Designing an antibody Fv against a flagellar protein from Bacilli

This largely helical site mixes greasy side chains with acids, bases and amides. A binder must cover the hydrophobic patches without leaving the polar groups between them stripped of water and short of partners. All structures and binding effects here are computed estimates that only experiments could confirm.

Target sequence: MNQLQTVFDITVEMKQILDKDISSNEREATIEQLNNLLLQREPFLEQLTPPFSEQEDLLGKKLVLLNQEVQHLMDQLFSTLKTEIKQMNRQKKSNKNYTNPYHNVHVMDGMYLDKKK

Starting design: VH: DVQLQESGPSLVKPSQTLSLTCSVTGDSIFKGLSSWIRKFPGNRLEYMGYVLSERNFLYNPSLKSRISITRDTSKNQYYLDLNSVTTEDTATYYCANLAIFYWGQGTLVTVSA VL: DIVLTQSPATLSVTPGNSVSLSCRASQSVSFFLHWYQQKSHESPRLLIKYEDERDSGIPSRFSGSGSGTDFTLSINSVETEDFGMYFCQQFDKNPPTFGGGTKLEIK

Predicted structure:
Amino acid sequence: MNQLQTVFDITVEMKQILDKDISSNEREATIEQLNNLLLQREPFLEQLTPPFSEQEDLLGKKLVLLNQEVQHLMDQLFSTLKTEIKQMNRQKKSNKNYTNPYHNVHVMDGMYLDKKK
Amino acid sequence: DVQLQESGPSLVKPSQTLSLTCSVTGDSIFKGLSSWIRKFPGNRLEYMGYVLSERNFLYNPSLKSRISITRDTSKNQYYLDLNSVTTEDTATYYCANLAIFYWGQGTLVTVSA
Amino acid sequence: DIVLTQSPATLSVTPGNSVSLSCRASQSVSFFLHWYQQKSHESPRLLIKYEDERDSGIPSRFSGSGSGTDFTLSINSVETEDFGMYFCQQFDKNPPTFGGGTKLEIK
Repeated sequence: MNQLQTVFDITVEMKQILDKDISSNEREATIEQLNNLLLQREPFLEQLTPPFSEQEDLLGKKLVLLNQEVQHLMDQLFSTLKTEIKQMNRQKKSNKNYTNPYHNVHVMDGMYLDKKK
Repeated sequence: DVQLQESGPSLVKPSQTLSLTCSVTGDSIFKGLSSWIRKFPGNRLEYMGYVLSERNFLYNPSLKSRISITRDTSKNQYYLDLNSVTTEDTATYYCANLAIFYWGQGTLVTVSA
Repeated sequence: DIVLTQSPATLSVTPGNSVSLSCRASQSVSFFLHWYQQKSHESPRLLIKYEDERDSGIPSRFSGSGSGTDFTLSINSVETEDFGMYFCQQFDKNPPTFGGGTKLEIK
């Protein structure tokens, strides 16, 4: 329970940070904070072990829905960044910050569902 | 555990700036959104806003030109400045982190001539 | 902003009886609806988080339920220590908002 609750609480914080209009001058700092939260969350996810109690199953169902919402919001944020990098490359001015922006966002759903099995 | 404690004046004159400090002990000050909430006479609660960083904050539109929320990570503190107060700003002010449901004890601020 | 409407404004009850407090949201807040108790001169005390989850140390006579826009706090067999103000609060969307409160008082 405490490990799952910690995962849930960190994910709620990510949702709260993402629930605003994020301007271009806020974007880098926001992404840094979200990456820090993902790194903080990961060891608690790794510690989740079946079998899960009835309470943990109920919280886990909420967590799946919450994470899907966060994943969607993160996808929107990174889609804007990807478009800006593409526009800069077409102006022959490369932004070296282009990376695979989706790597860290979707891991939680897979890890939770795998541990539930 | 996180502990939050408000400090500042209990009496402010109209048209002045109300300035409060939230001191945070325990876990990191920046776990969640560092918020200010106030409770008016008559028990109405109003969320005032949060600060995450210098460039990442959100203010209640009803306060937008009067409010500033800032932080000092070296002191584990964050601050409320509310400009041009009137008697309608008389309230109990709380610092809070609503992601983890922690509230300070609250401090009553009276705005009176 | 999401408006939370609490009813009734005041609820008089004899200790030992059960009550239900209502909170209605102006739009869906999913399960992001929380209930607090606040007694005079105290900070809000979290009772129920995320619609239906009792916070640690909260007596089992408190329970929550809801449907995205309509939420209920139930108190089975009210005790004298339960009298005070009750607020609902949403944080599905910024800004977080609070209901106007229900005062629970002795009949």

Binder residues are marked HC (heavy chain) or LC (light chain), and all others are the target's. Numbering runs sequentially along each chain. The baseline is the best design so far.

1. Q: What follows from LC F to Y at position 32 (CDR-L1) and N to Q at position 94 (CDR-L3)? A: The pair ranks higher and becomes the baseline. LC Y32 still lies against K15 and L66, and now also meets and hydrogen-bonds to E69, plausibly because its hydroxyl suits an acid bordering a greasy patch. LC Q94 trades a hydrogen bond to the D19 backbone for close contact with that residue. Either substitution could be responsible.

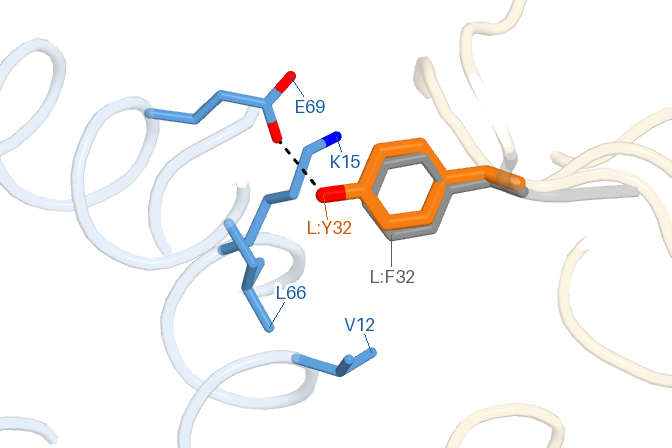
LC F to Y at position 32 beside V12, K15, L66 and E69, with old side chains gray, new ones orange and target residues blue. The close-ups each come from a single predicted structure, whose polar contacts are dashed; some don't hold up in repeat predictions, and the text doesn't count them.

2. Q: How do HC F to S at position 30 (CDR-H1) and L to F at position 52 (CDR-H2) fare? A: They score below the baseline and are dropped. Small serine gives up the phenyl ring's contacts with T6, D9 and I10, while HC F52 only retains I17 and Q33. Hydrogen bonds from HC G32 to E13 and HC N56 to T30 also disappear.

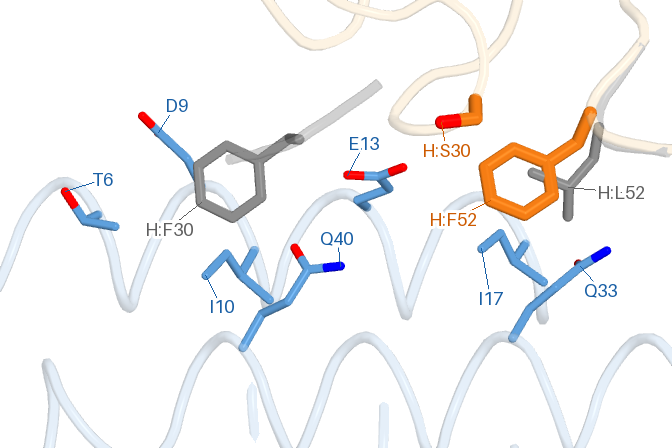
HC L to F at position 52 and F to S at position 30, with T6, D9, I10, E13, I17, Q33 and Q40.

3. Q: What about HC F to Y at position 30 with LC F to A at position 31 (CDR-L1)? A: The variant ranks far lower, and its placement is uncertain. Alanine is probably too short to replace the LC ring against F8, K62 and L65, though the added HC hydroxyl may also matter.

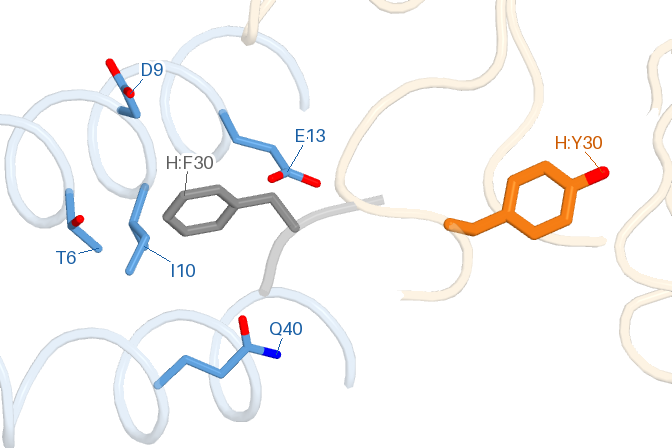
HC F to Y at position 30, laid onto the earlier pose, near T6, D9, I10, E13 and Q40.

4. Q: What comes of HC G to D at position 32 (CDR-H1) with LC Y to F at position 50 (CDR-L2)? A: The calculation strongly disfavors them and finds no reliable binding arrangement. The HC G32 backbone bonded to E13, which an aspartate might repel. LC F50 loses only a hydroxyl from the ring that covered F8 and V12.

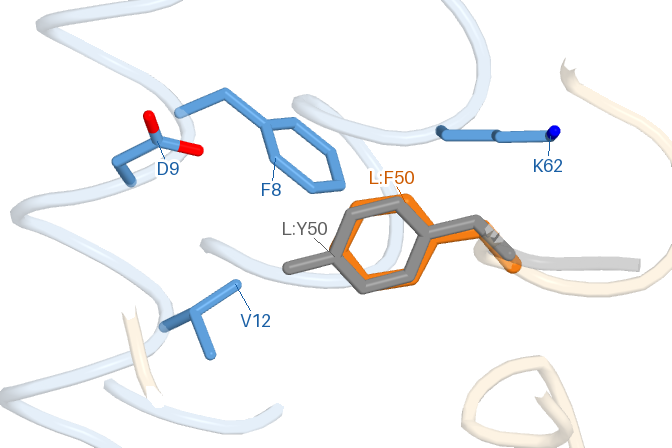
LC Y to F at position 50, overlaid on the earlier pose, with F8, D9, V12 and K62.

5. Q: What if Y to R at HC position 50 (CDR-H2) accompanies Y to V at LC position 50? A: This underperforms badly in silico. LC V50 keeps F8 and K62 but no longer covers V12, which LC F91 picks up. HC R50, like its predecessor, only grazes the target, yet nearby HC contacts with E13, Q16 and I17 vanish, suggesting a disturbed fit.

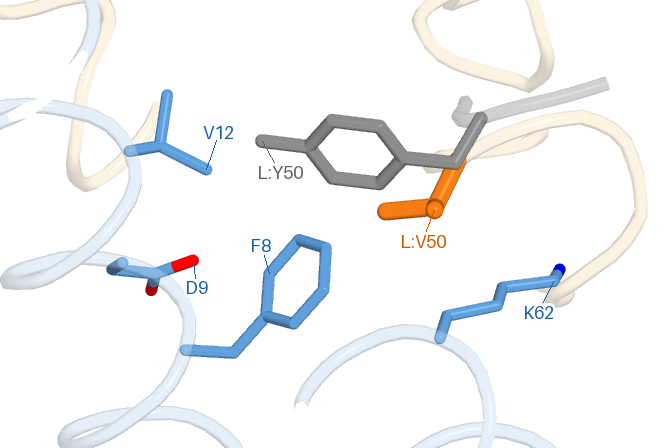
LC Y to V at position 50 beside F8, D9, V12 and K62.

6. Q: What happens with HC F to D at position 30 and, in CDR-L3, LC F to I at position 91, K to E at position 93 and Q to Y at position 94? A: The design scores far below the baseline, without a dependable structure. HC D30 would put an acid near D9, and LC I91 removes a ring from Q16. Either could hurt, as could the other substitutions beside D19.

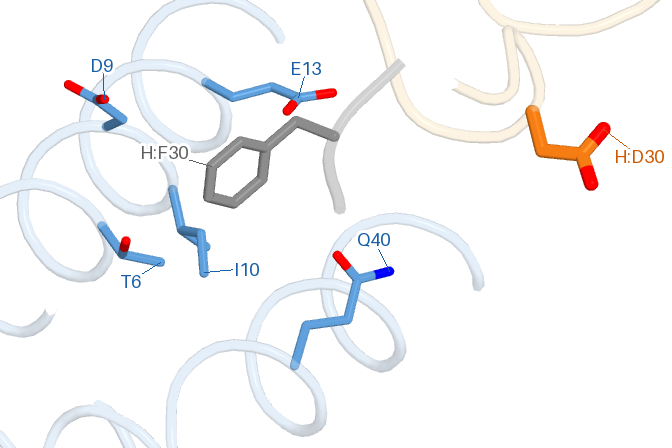
HC F to D at position 30, placed on the earlier pose, with T6, D9, I10, E13 and Q40.

7. Q: How does HC I to D at position 29 (CDR-H1) do with LC D to T at position 52 (CDR-L2)? A: It is expected to hurt greatly, and the model cannot settle on a pose. A charge replaces the hydrocarbon touching T6 and F44, while neutral threonine cannot preserve the salt bridge to K62.

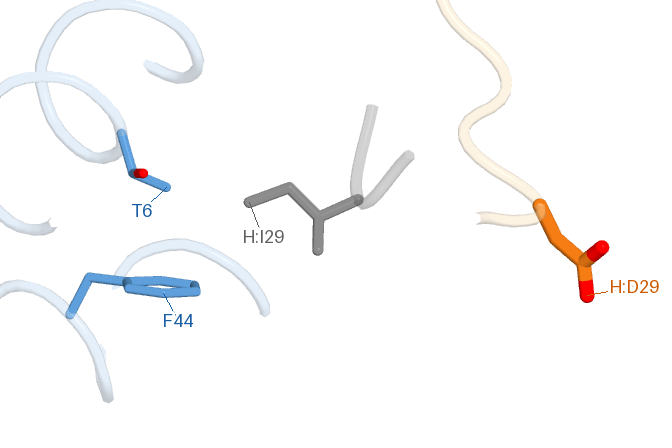
HC I to D at position 29, superimposed on the earlier pose, near T6 and F44.

8. Q: Where do HC G to Y at position 32, Y to F at position 50 and R to F at position 55 (CDR-H2), plus LC Y to F at position 32, rank? A: They rank much lower. The new HC rings hardly engage the target, and the HC 32 backbone bond to E13 goes. LC F32 forfeits E69, and HC F30 leaves D9 and I10. New E13 contacts from HC N97 and HC A99 apparently cannot compensate.

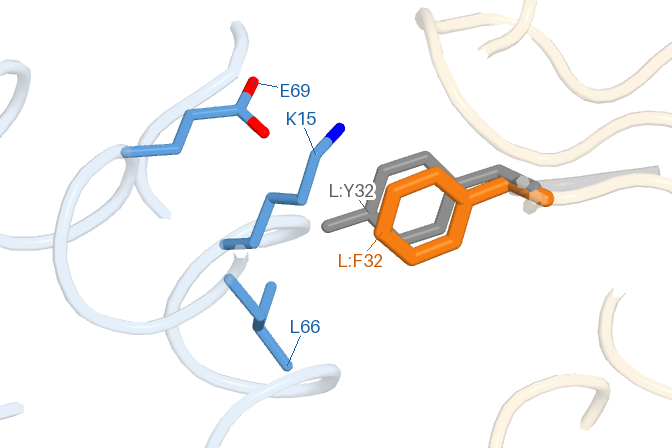
LC Y to F at position 32 with K15, L66 and E69.

9. Q: What results from HC F to D at position 57 (CDR-H2) and LC K to H at framework position 49? A: The pair is disfavored by the calculation. HC 57 still bonds to K20 through its backbone, and LC 49 still only brushes Q5. HC N56 loses its T30 bond while LC F91 gains one to Q16, so the contacts offer no clear explanation.

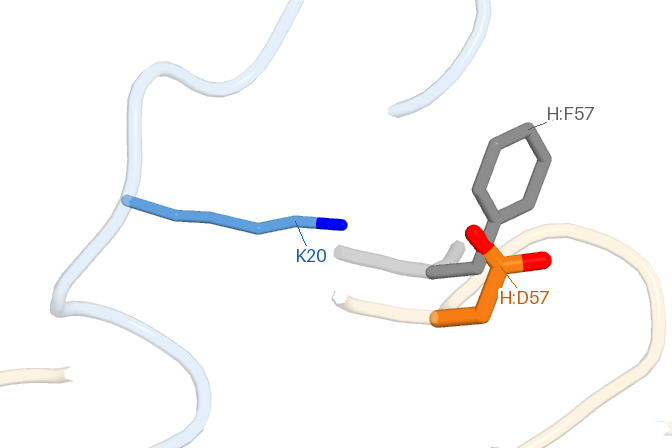
HC F to D at position 57 beside K20.

10. Q: What about HC L to T at position 52 with LC F to L at position 31, Y to T at position 32 and Y to D at position 50? A: This falls far below the baseline, with no trustworthy pose. The LC rings that covered F8, V12, L65 and L66 all go, and threonine offers I17 less hydrocarbon. Lost hydrophobic coverage is a likely cause.

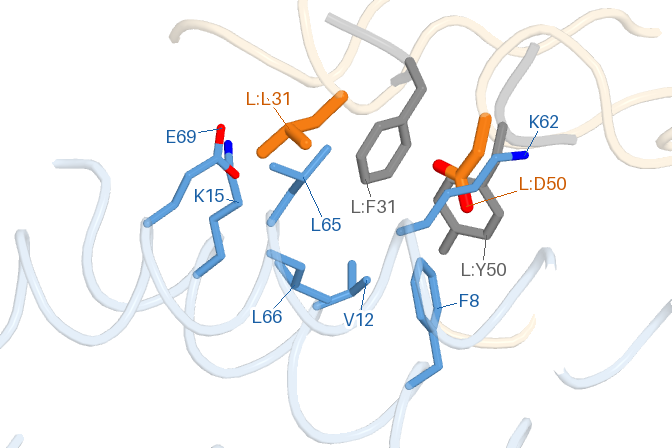
LC F to L at position 31 and Y to D at position 50, laid onto the earlier pose, around F8, V12, K62, L65 and L66.

11. Q: How do HC L to R at position 33 (CDR-H1) and LC D to F at position 52 compare? A: They underperform severely in silico, leaving the docking uncertain. Arginine brings a long, charged chain where leucine rested on Q16, and phenylalanine cannot pair with the charge of K62.

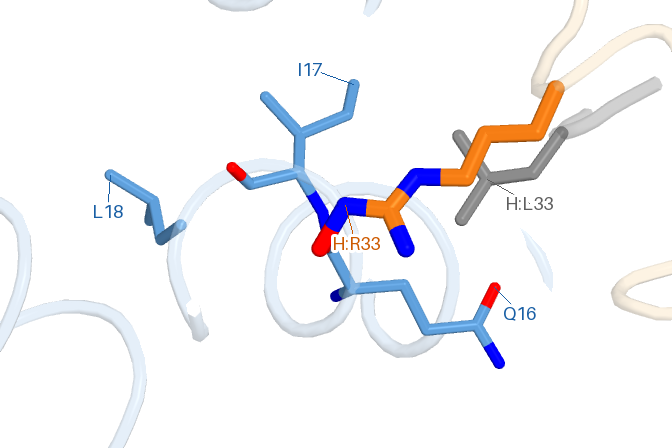
HC L to R at position 33 near Q16, I17 and L18.

12. Q: What follows from HC I to V at position 29, F to Y at position 30 and A to Y at position 99 (CDR-H3), with LC D to Y at position 92 (CDR-L3)? A: The set ranks far lower. HC 29 and 30 disengage, and HC Y99 merely skims V12 and E13. LC Y92 removes an acid from beside E69 but sacrifices the K15 salt bridge, keeping the backbone bond and lying against that lysine instead.

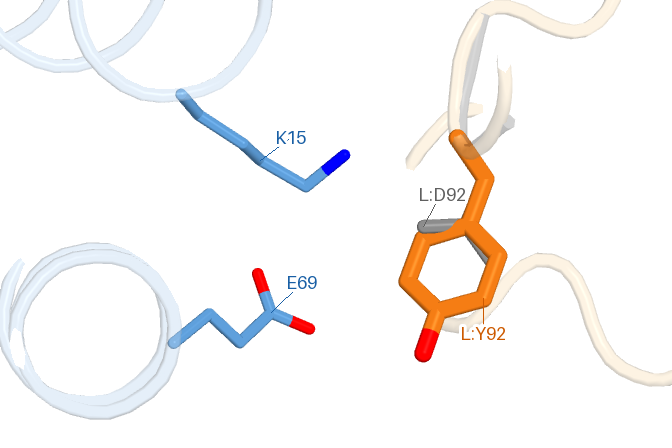
LC D to Y at position 92 with K15 and E69.

13. Q: What do HC L to P at position 33 and LC F to L at position 91 do? A: They are expected to hurt substantially. Proline loosens the contact with Q16, although LC L91 maintains its own. HC N56 loses T30 as HC R55 gains a bond to the N25 backbone. These modest shifts hardly explain so large a drop.

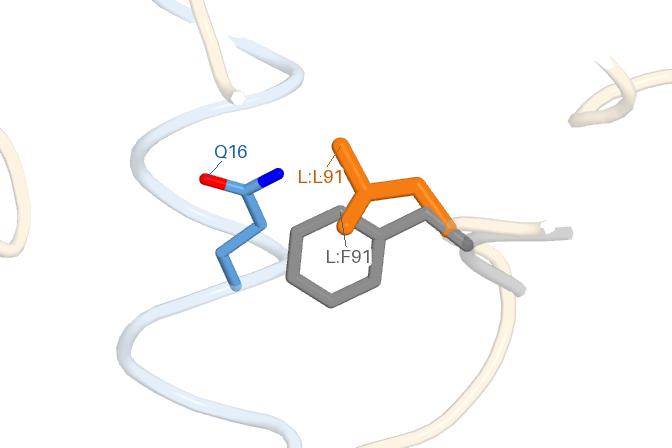
LC F to L at position 91 beside Q16.

14. Q: What if HC N to G at position 56 (CDR-H2) joins LC Y to S at position 32? A: The calculation heavily disfavors the pair and cannot place it confidently. Glycine removes the side chain that bonded to K20 and T30. Serine retains a hydroxyl but probably cannot reach E69 or cover L66.

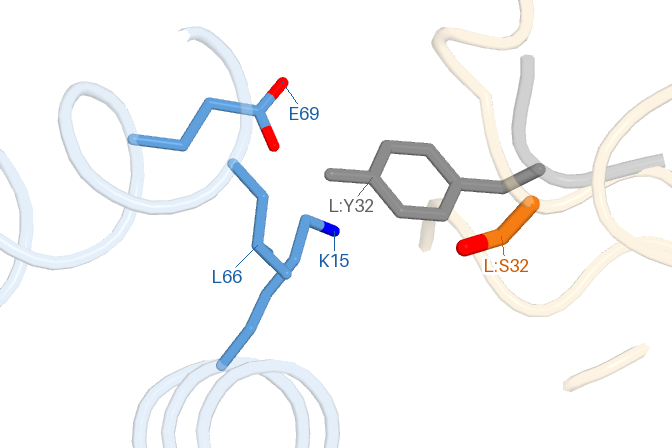
LC Y to S at position 32, overlaid on the earlier pose, with K15, L66 and E69.

15. Q: How do HC G to K at position 32 and LC D to N at position 52 fare? A: They score far below the baseline. Despite its opposite charge, lysine scarcely meets E13, and the backbone bond is lost. LC N52 reduces the K62 salt bridge to a hydrogen bond, suggesting that charge matters there. HC K31 gains Q33, while HC F30 loses D9 and I10.

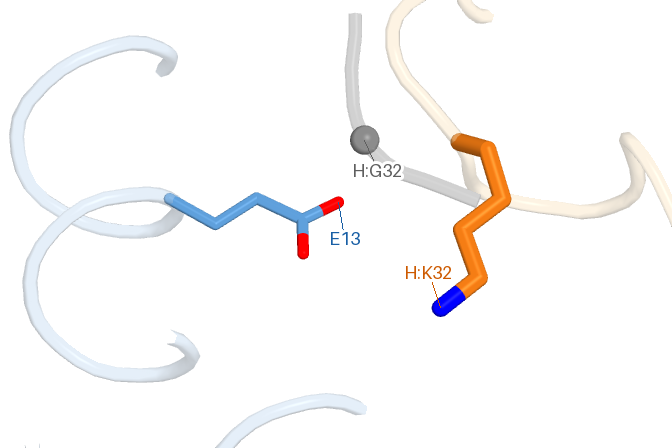
HC G to K at position 32 near E13.

16. Q: What comes of HC N to V at position 56 and A to L at position 99? A: This outperforms the baseline in silico and replaces it. Valine exchanges the K20 and T30 hydrogen bonds for nonpolar contact with A29, and the longer leucine reaches E13. LC F91 and LC Q94 gain bonds to Q16. Together these seem to outweigh HC F30 leaving D9 and I10 and HC L33 loosening from Q16.

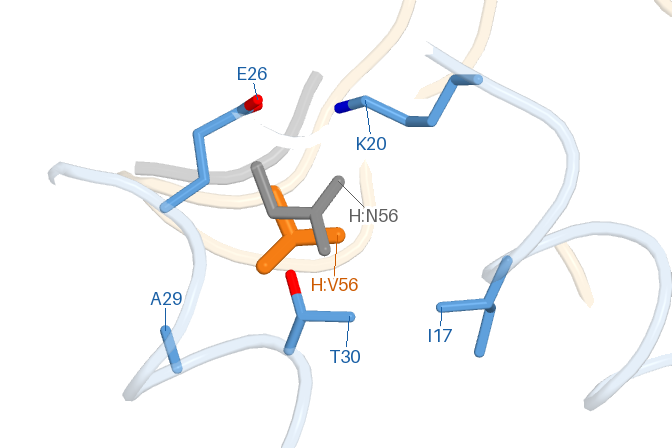
HC N to V at position 56 amid I17, K20, E26, A29 and T30.

17. Q: What happens with HC G to H at position 32, L to P at position 33 and L to G at position 98 (CDR-H3), plus LC E to Q at position 53 (CDR-L2)? A: The calculation favors this set, which is carried forward. Histidine, able to donate and accept hydrogen bonds, links E13 and Q40, and HC K31 also engages Q40. Proline now sits against E13 and Q16, so its fit appears to depend on context. Previously uninvolved, HC 98 bonds to Q16 through its backbone, while the newly gained LC bonds to Q16 go. LC Q53 swaps a K62 salt bridge for a Q5 hydrogen bond. No substitution can be credited alone.

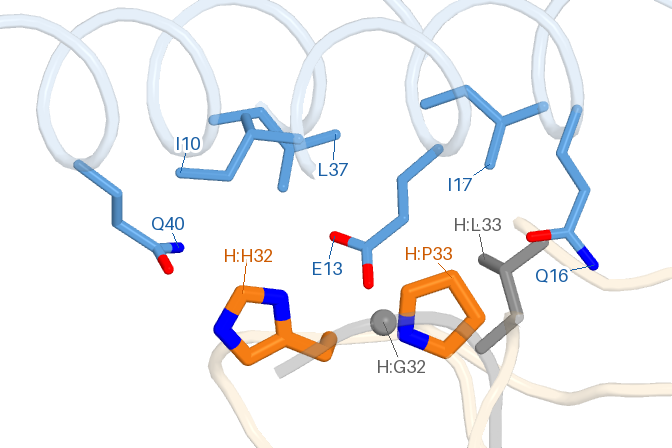
HC G to H at position 32 and L to P at position 33, the old binder laid onto the new pose, with I10, E13, Q16, I17, L37 and Q40.

18. Q: What about HC L to Y at position 52 and F to H at position 101 (CDR-H3)? A: The variant ranks lower and is set aside. Tyrosine keeps I17 and Q33 and adds a bond to E13, but both Q40 hydrogen bonds vanish and HC P33 leaves E13, perhaps through crowding. HC 101 remains marginal to D9.

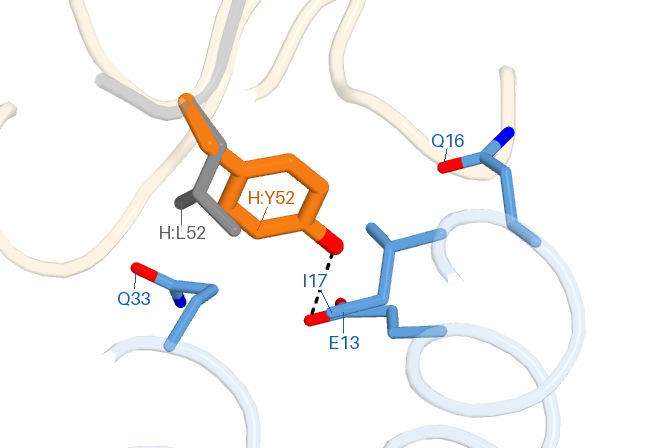
HC L to Y at position 52 with E13, Q16, I17 and Q33.

The best design combines rounds 1, 16 and 17. It ranks far above the start, with a confidently predicted interface.

Final design: VH: DVQLQESGPSLVKPSQTLSLTCSVTGDSIFKHPSSWIRKFPGNRLEYMGYVLSERVFLYNPSLKSRISITRDTSKNQYYLDLNSVTTEDTATYYCANGLIFYWGQGTLVTVSA VL: DIVLTQSPATLSVTPGNSVSLSCRASQSVSFYLHWYQQKSHESPRLLIKYEDQRDSGIPSRFSGSGSGTDFTLSINSVETEDFGMYFCQQFDKQPPTFGGGTKLEIK

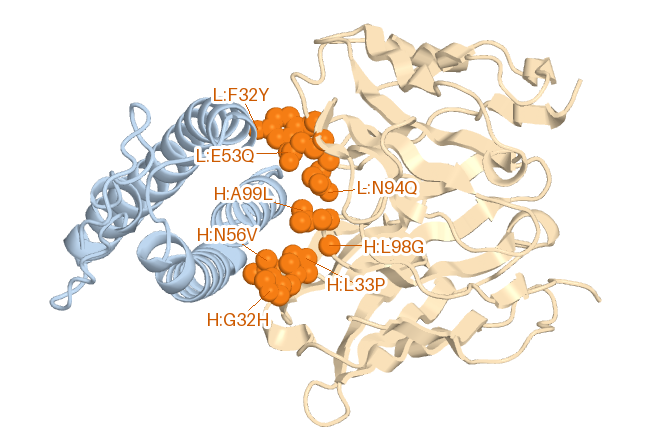
The final complex, with the target pale blue, the binder pale orange and side chains that differ from the start as orange spheres.

Because substitutions always came in groups, the lessons are inferences. On the LC, the predictions favor aromatics at 31, 32, 50 and 91 over F8, V12, Q16, L65 and L66, with the Y32 hydroxyl reaching target E69. They also favor acids at LC 52 and 92, facing K62 and K15, and glutamines at LC 53 and 94, beside Q5 and D19.

On the HC, they favor histidine at 32 between E13 and Q40, accompanied by proline at 33 and glycine at 98 against Q16. Aliphatic side chains suit HC 52 and 56, around I17, A29 and Q33, and HC 99, over D9, V12 and E13.

The calculations argue against shrinking the LC rings, neutralizing LC D52 or LC D92, placing acids in CDR-H1, or putting aromatics at HC 52. An extra hydrogen bond is not expected to help if neighboring contacts pay for it.